# Designing a minibinder for a bacterial DUF86 domain-containing protein

Target sequence: MDQVILAEKLESLRRCVQRIEDKTPKDIGSLVRDIDLQDILVVNLTRAVQISIDIGSHIISSANQPMPQTMGDVFTKLQELGAISLDTSERLKKAVGFRNIAVHNYEVINWEIVYAICRNSLRDFRQFAQEICRYAVL

Starting binder sequence: SEMKELVSKIMKLVKIQPRPAKGLLEDLFLPDLPDDKKPRAEELFKKLNAAKTDEEIIAAAKEVLDFVEEVAKEMQ

Predicted starting complex, target first:
């Protein structure tokens, strides 16, 4: 993977995660009452998932491997290559599930789940970034 | 060790792309530092975030990464 592109994508991922962390309110009631805050968190969370998939897809392509047919299979393939741990793969696959709901069925988003992700699961993206740095930086 | 390898990899990224890569150091390392080490780390991150030229960024990032590696050795 091109090292300049890798650094730029990792920084973009960091900015999305930081924005979520900065904007996540102290209680879920604040999130439910504030449509602008809902939009900020959903946009940045879906971007973080998409950037993670983009990084993974570039690594798979650089390793001359067949491209996975689904976004979740990108993380499975990364785990099979040894680029990320099984735990990281499983956690990010769950984030893909959220991203798919947010893109296709925004009106049925469960804000309790979004809040839990924003409060408790942002570390999964940091873990992904660490594992990618160890694997892909030449 | 895994930390030594990660530090080396991040330093390589900083040398290639100082501005994008400098933001990664705080998010990757600060949350996992012992509480008694966080004040010193935060001073180093402030210096890194204030750095303007590529040369200043590279030098400040080296200070952060040397400190992180030193702390990791003490924890073993």
């Amino acid at each position: 993977m091109d090292q300049v592109i890798l650094a730029e994508k990792l920084e973009s991922l960091r900015r999305c995660v930081q924005r979520i962390e900065d904007k996540t309110p102290k209680d879920i009631g604040s999130l439910v009452r504030d449509i602008d805050l809902q939009d900020i968190l959903v946009v940045n969370l879906t971007r973080a998932v998409q950037i993670s998939i983009d990084i993974g897809s570039h690594i798979i392509s650089s390793a001359n491997q067949p491209m996975p047919q689904t976004m979740g299979d990108v993380f499975t393939k990364l785990q099979e290559l040894g680029a990320i741990s099984l735990d990281t793969s499983e956690r990010l696959k769950k984030a893909v599930g959220f991203r798919n709901i947010a893109v296709h069925n925004y009106e049925v988003i469960n804000w309790e789940i979004v809040y839990a992700i924003c409060r408790n699961s942002l570390r999964d993206f940091r873990q992904f970034a660490q594992e990618i740095c160890r694997y892909a930086v030449l | 060790s895994e930390m030594k390898e990660l530090v080396s990899k991040i330093m390589k990224l900083v040398k290639i792309q100082p501005r994008p890569a400098k933001g990664l150091l705080e998010d990757l390392f600060l949350p996992d530092l012992p509480d008694d080490k966080k004040p010193r780390a935060e001073e180093l991150f402030k210096k890194l975030n204030a750095a303007k030229t590529d040369e200043e960024i590279i030098a400040a990032a080296k200070e952060v990464l040397d400190f992180v590696e030193e702390v990791a050795k003490e924890m073993q």

Every structure here is computed, so read each effect on binding as a prediction rather than a measurement.

## Along the two binding helices

Q: The starting binder is our first parent sequence. In its second helix, D27 rests against target R14. What happens with D27N?

A: The variant is predicted to bind more weakly, and the parent sequence stays. Asparagine has nearly the shape of aspartate without the charge, but the model cannot place this variant reliably, so the cause remains open.

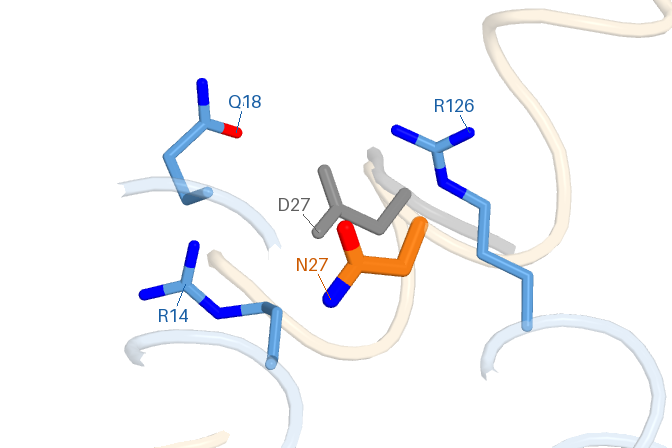
D27N overlaid on the parent sequence's pose near target R14, Q18 and R126, with the old side chain gray, the new one orange and target residues blue. Here and below, any dashes link polar atoms that lie close in one sampled model; the text follows the consensus of the predictions, so the two can differ.

Q: In the binder's first helix, K9 lies against target R134 and V137 and hydrogen-bonds to the V137 backbone. How does K9R fare?

A: It is expected to be a weaker binder, with no dependable position on the target. Arginine keeps the positive charge, so its broader, flatter tip may be what fits less well. K9 stays.

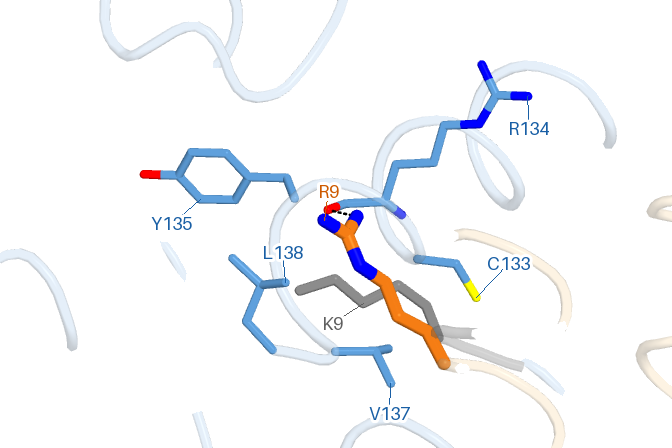
K9R with target C133, R134, V137 and their neighbors.

Q: Binder P20, near the start of the second helix, touches target E8 and E11. What does P20A do?

A: This variant is predicted to bind much more tightly and becomes the parent sequence. A20 sits against target A7 and E8, while binder I16 gains contact with target V4 and binder Q17 hydrogen-bonds to target E8. Removing the rigid proline ring probably lets this stretch settle better against the target helix.

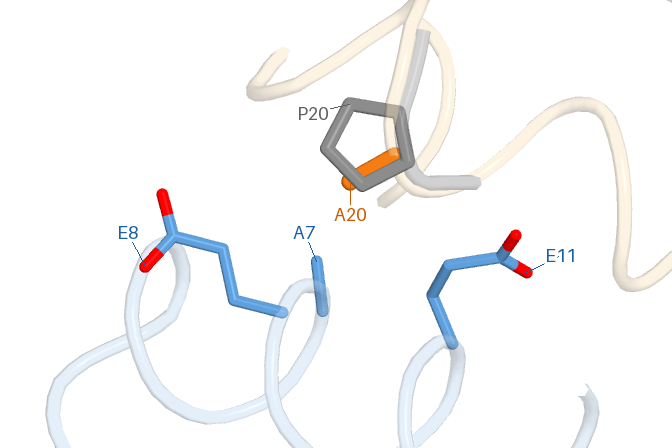
P20A beside target A7, E8 and E11.

Q: Binder K9 now touches target C133 as well as R134 and V137, and keeps its backbone hydrogen bond. What follows from K9T?

A: By the model, binding is far less likely, and the substitution is dropped. No trustworthy complex emerges. Threonine is probably too short to replace the lysine contacts, and its branching next to the backbone is less suited to a helix.

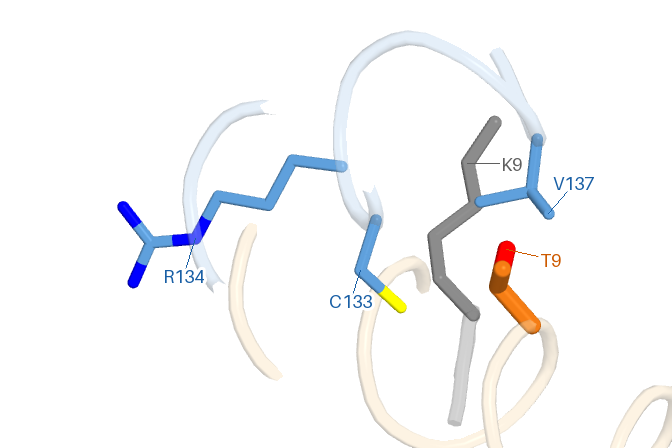
K9T near target C133, R134 and V137.

Q: L24, in the binder's second helix, nestles against target L10 and R14. What would you expect from L24V?

A: The prediction is a much weaker binder whose placement is uncertain, so L24 remains. Valine is also hydrophobic, but it is shorter and may fail to reach the surface that leucine covers.

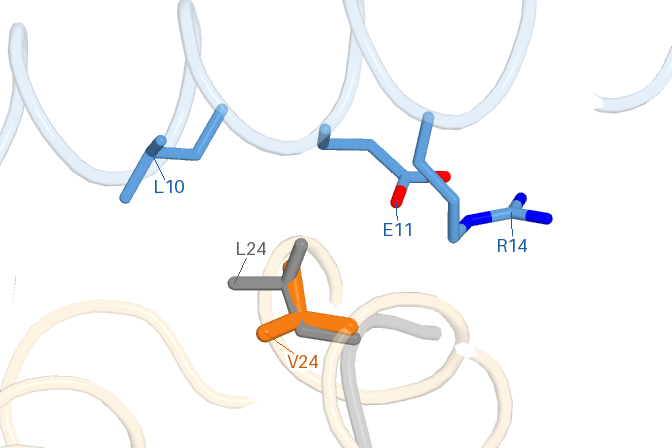
L24V overlaid on the parent sequence's pose, with target L10, E11 and R14.

Q: Return to binder K9, stretched along target C133, R134 and V137. How does K9W compare?

A: It is predicted to bind far more weakly, without a reliable pose, and is set aside. A bulky, rigid ring probably cannot follow the path of lysine. Taken with arginine and threonine, this suggests that the site suits a long, slender chain ending in an amine.

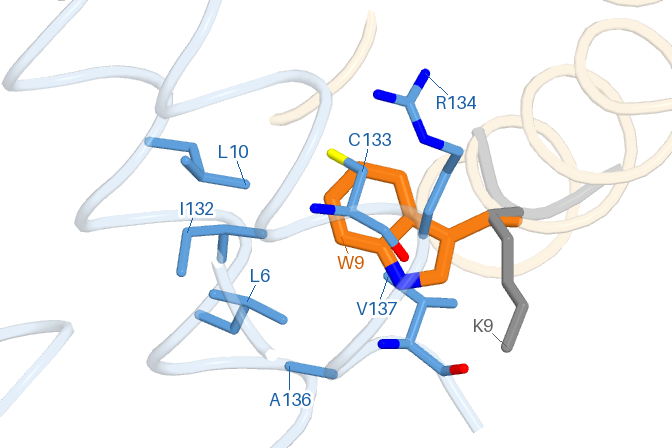
K9W overlaid on the parent sequence's pose, among target residues including L10, C133, R134 and V137.

Q: Binder G23, in the second helix, only grazes target E11 and R14. What comes of G23D?

A: The model makes this variant less likely to bind, and glycine is retained. D23 touches target R14 but also brings its negative charge close to target E11, and binder K12 loses a hydrogen bond to the backbone of target L138. Repulsion between the acidic groups plausibly outweighs the added contact.

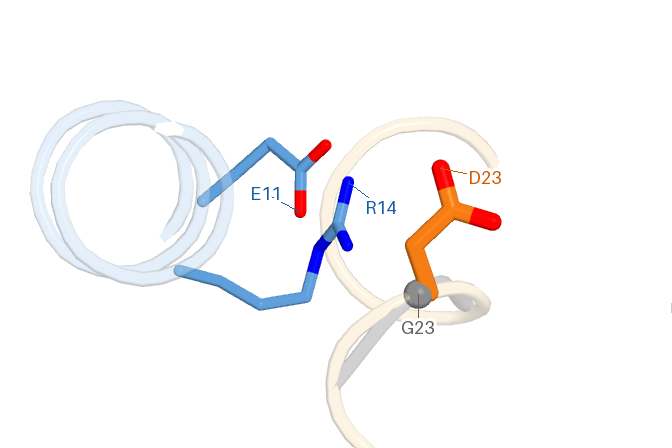
G23D with target E11 and R14.

## The hydrophobic face of the binder

Q: Binder L13, in the first helix, contacts target A7 and V137. What is the effect of L13F?

A: The variant is expected to be a much weaker binder and is not kept. Its position cannot be assigned with confidence. Both side chains are nonpolar, so the likely difficulty is shape, with a flat ring too large for the space that leucine occupies.

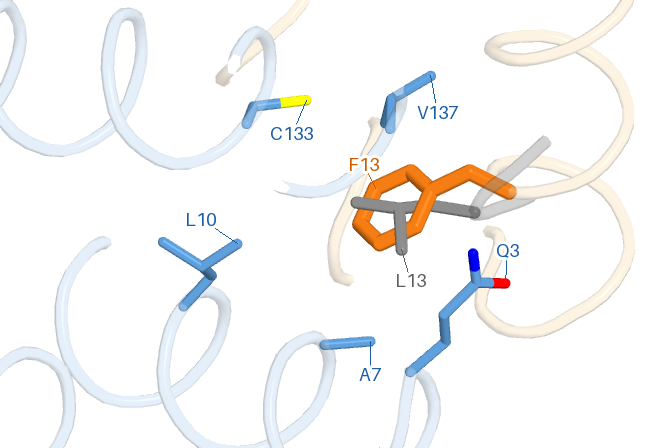
L13F among target Q3, A7, L10, C133 and V137.

Q: At the end of the same helix, binder I16 leans on target Q3 and V4. Where does I16Y lead?

A: Predicted binding is far weaker, so the parent sequence keeps I16. There is no dependable complex to inspect, but tyrosine may be too bulky where the binder meets the beginning of the target chain.

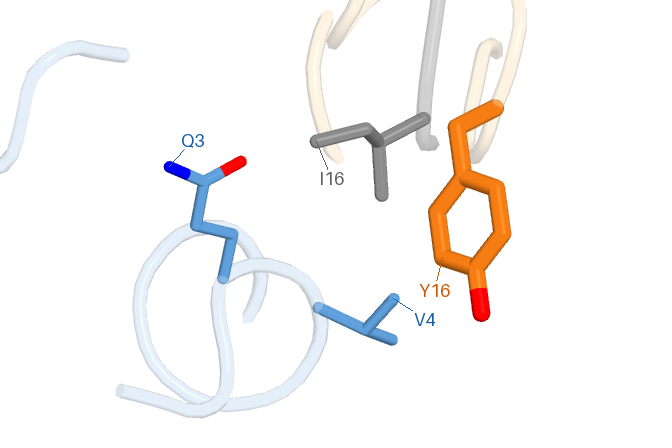
I16Y beside target Q3 and V4.

Q: Consider binder L24 again, against target L10 and R14. How does the model respond to L24D?

A: It finds binding far less likely and settles on no clear pose, so leucine stays. Aspartate could in principle pair with arginine, but burying a charge beside target L10 is probably costly. Like valine, it also lacks the nonpolar reach of leucine.

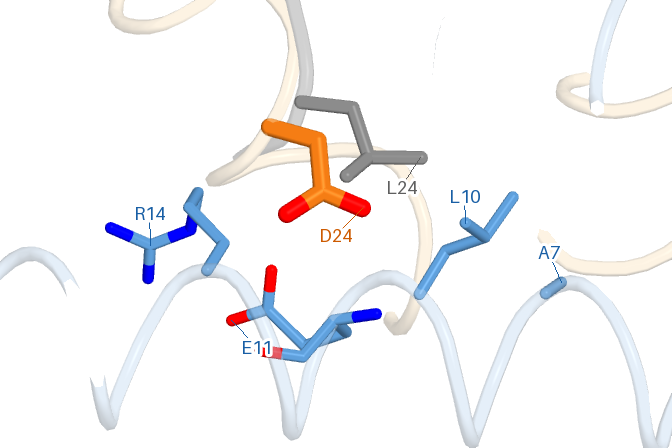
L24D overlaid on the parent sequence's pose, with target A7, L10, E11 and R14.

Q: Binder I10, in the first helix, touches target C133. What does I10M change?

A: The result is expected to be a much stronger binder, and I10M joins P20A in the parent sequence. M10 still touches C133, but contacts shift elsewhere. Binder E2 meets target R134, binder P31 meets target R126, and the backbone of binder G23 hydrogen-bonds to target R14. Meanwhile, binder K12 lets go of target V137 and L138. Flexible, unbranched methionine may allow both helices to seat differently.

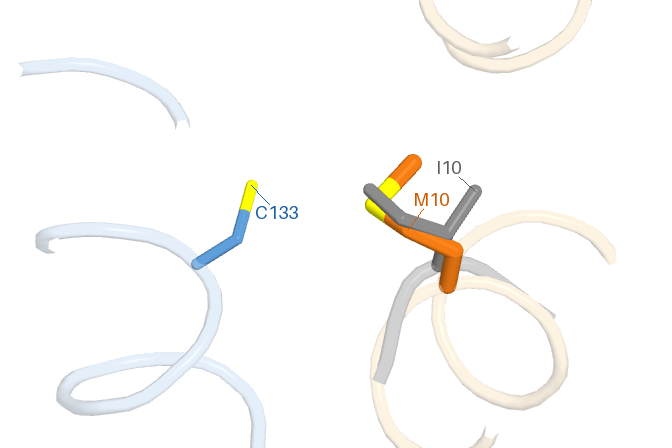
I10M next to target C133.

## Around the target's arginines

Q: Early in the first helix, binder E5 rests on target R134. How does E5D turn out?

A: It is predicted to bind more weakly, and E5 is kept. D5 only brushes R134. The charge is unchanged, so the shorter reach of aspartate is the likely cause.

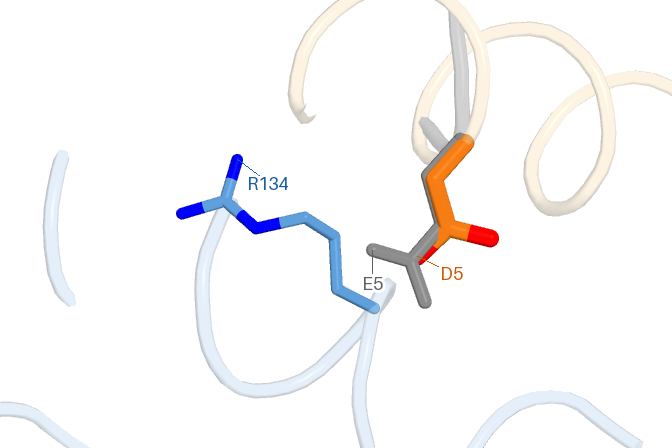
E5D near target R134.

Q: Binder E2, a turn earlier, also lies against target R134. What happens with E2Y?

A: This trial yields a weaker predicted binder, leaving the parent sequence as it is. Y2 still touches R134 and hydrogen-bonds to target Q130, while binder E5 and D27 gain salt bridges to target R134 and R126, respectively. However, binder K9 loses contact with target C133, and binder D32 loses its salt bridge to target R126. Those losses may outweigh the gains, though the contacts alone do not settle it.

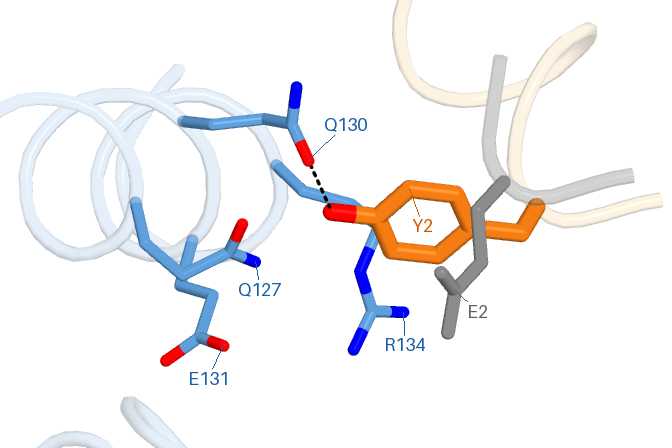
E2Y with target Q127, Q130, E131 and R134.

Q: Binder D27 now touches both target R14 and R126. What do you expect of D27A?

A: Predicted binding is about the same, and the substitution is not adopted. A27 keeps contact with R14 but not R126, and the backbone hydrogen bond from binder G23 to R14 disappears. The negative charge seems dispensable, so its loss alone is a poor explanation for the earlier D27N result.

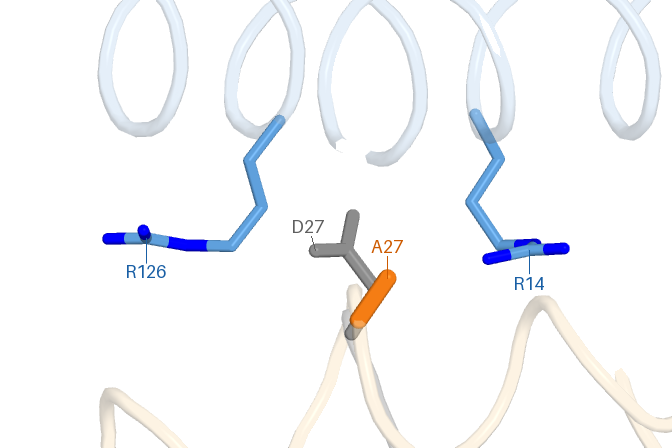
D27A with target R14 and R126.

Q: Binder S8, in the first helix, has no lasting contact with the target. What does S8K bring?

A: By the model, the variant is about as likely to bind, and S8 stays. K8 finds no steady partner either, although binder K12 gains contact with target L138. This position probably lies outside the binding face.

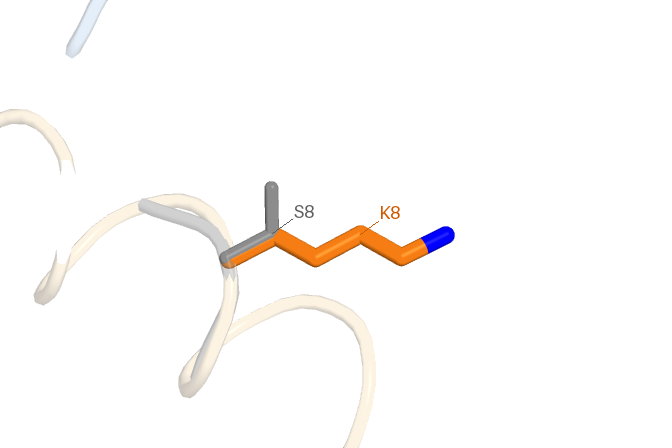
S8K, with no target residue near enough to be drawn.

Q: Back at binder D27, beside target R14 and R126, what is the outcome of D27W?

A: The variant is predicted to bind more tightly, and D27W is carried forward with P20A and I10M. W27 keeps both arginine contacts and extends to target L13, V17, F125 and A129. Its large ring appears to cover a hydrophobic patch that aspartate, asparagine and alanine are too small to reach. The flanking arginines may suit it too, since their flat tips and hydrocarbon stems can lie against aromatic rings.

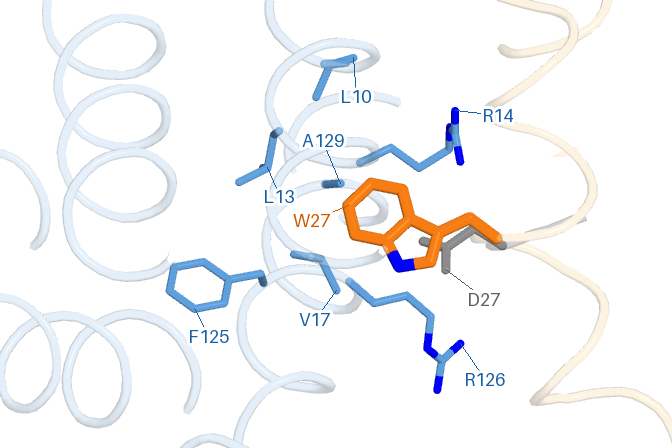
D27W among target L10, L13, R14, V17, F125, R126 and A129.

## Along the target's first helix

Q: Binder I16 at this point touches only target Q3. How does I16T fare?

A: Expected binding is essentially unchanged, and I16 remains. T16 makes no persistent contact. Binder Q17 picks up target V4 but loses its hydrogen bond to target E8, and binder A20 also parts from E8. The isoleucine contact seems to contribute little, which fits the idea that I16Y suffers from bulk.

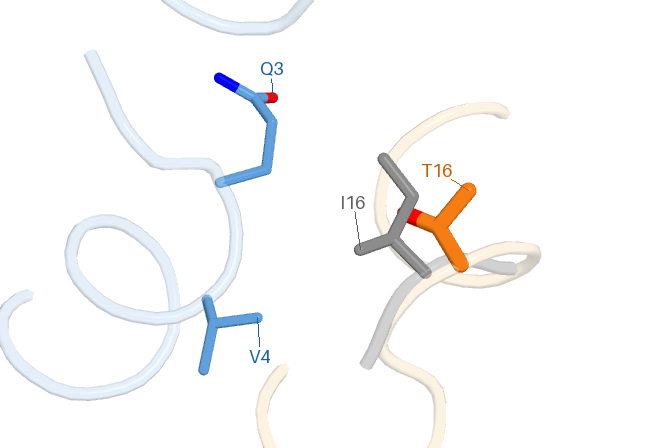
I16T near target Q3 and V4.

Q: Binder G23 hydrogen-bonds through its backbone to target R14. What results from G23Q?

A: It is predicted to bind about as well as the parent sequence, which is retained. Q23 preserves the hydrogen bond and lies against target E11 and R14, without a clear benefit. There is apparently room for a side chain here, pointing to charge as the likely problem with G23D.

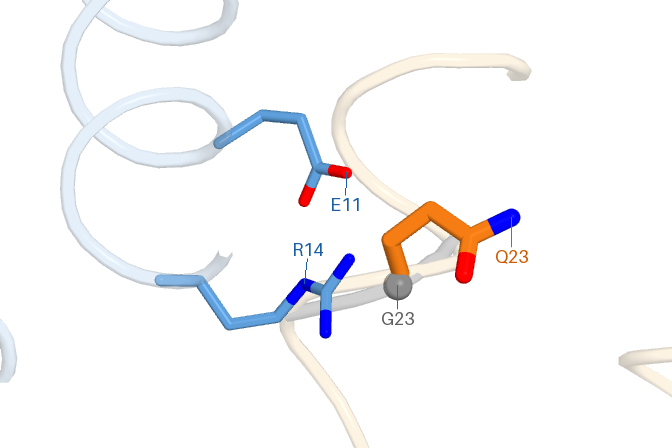
G23Q beside target E11 and R14.

## The whole interface

The best design in the series is I10M+P20A+D27W. It is expected to be a much stronger binder than the starting sequence, and its interface is modeled with confidence.

Final binder sequence: SEMKELVSKMMKLVKIQPRAAKGLLEWLFLPDLPDDKKPRAEELFKKLNAAKTDEEIIAAAKEVLDFVEEVAKEMQ

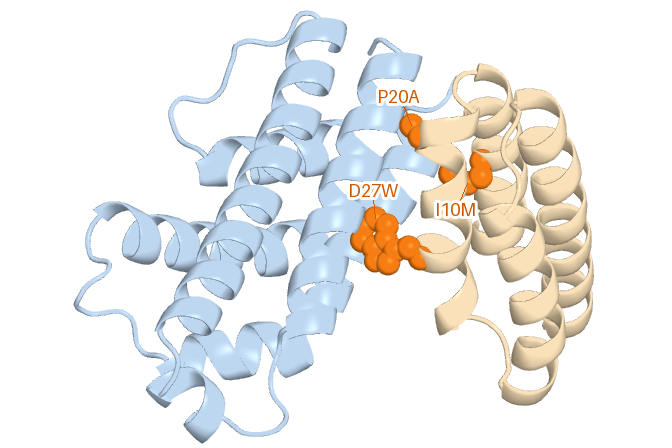
The final complex, with the target pale blue, the binder pale orange and the side chains of I10M+P20A+D27W as orange spheres.

On the binder's first helix, the predictions favor long, flexible side chains facing target C133, R134 and V137. These are lysine at position 9, which hydrogen-bonds to the target backbone, and methionine at position 10. Leucine at position 13 spans target A7 and V137, and glutamates are preferred at positions 2 and 5, beside target R134.

On the second helix, they favor a small alanine at position 20 against target A7 and E8, leucine at position 24 over target L10, and tryptophan at position 27 on the hydrophobic patch between target R14 and R126. Binder L6, Q17, L28, P31 and D32 also contact the target in the model, but no trial tests them. Binder position 8 tolerates lysine, position 16 threonine and position 23 glutamine, without predicted gain.

The predictions argue against aromatic rings at binder positions 2, 9, 13 and 16, shorter side chains at 5, 9 and 24, and negative charge at 23 or 24, near target E11. Even the conservative-looking K9R and D27N are disfavored. In these models, the target rewards added bulk where there is nonpolar surface to cover, and elsewhere prefers a close match of length and shape.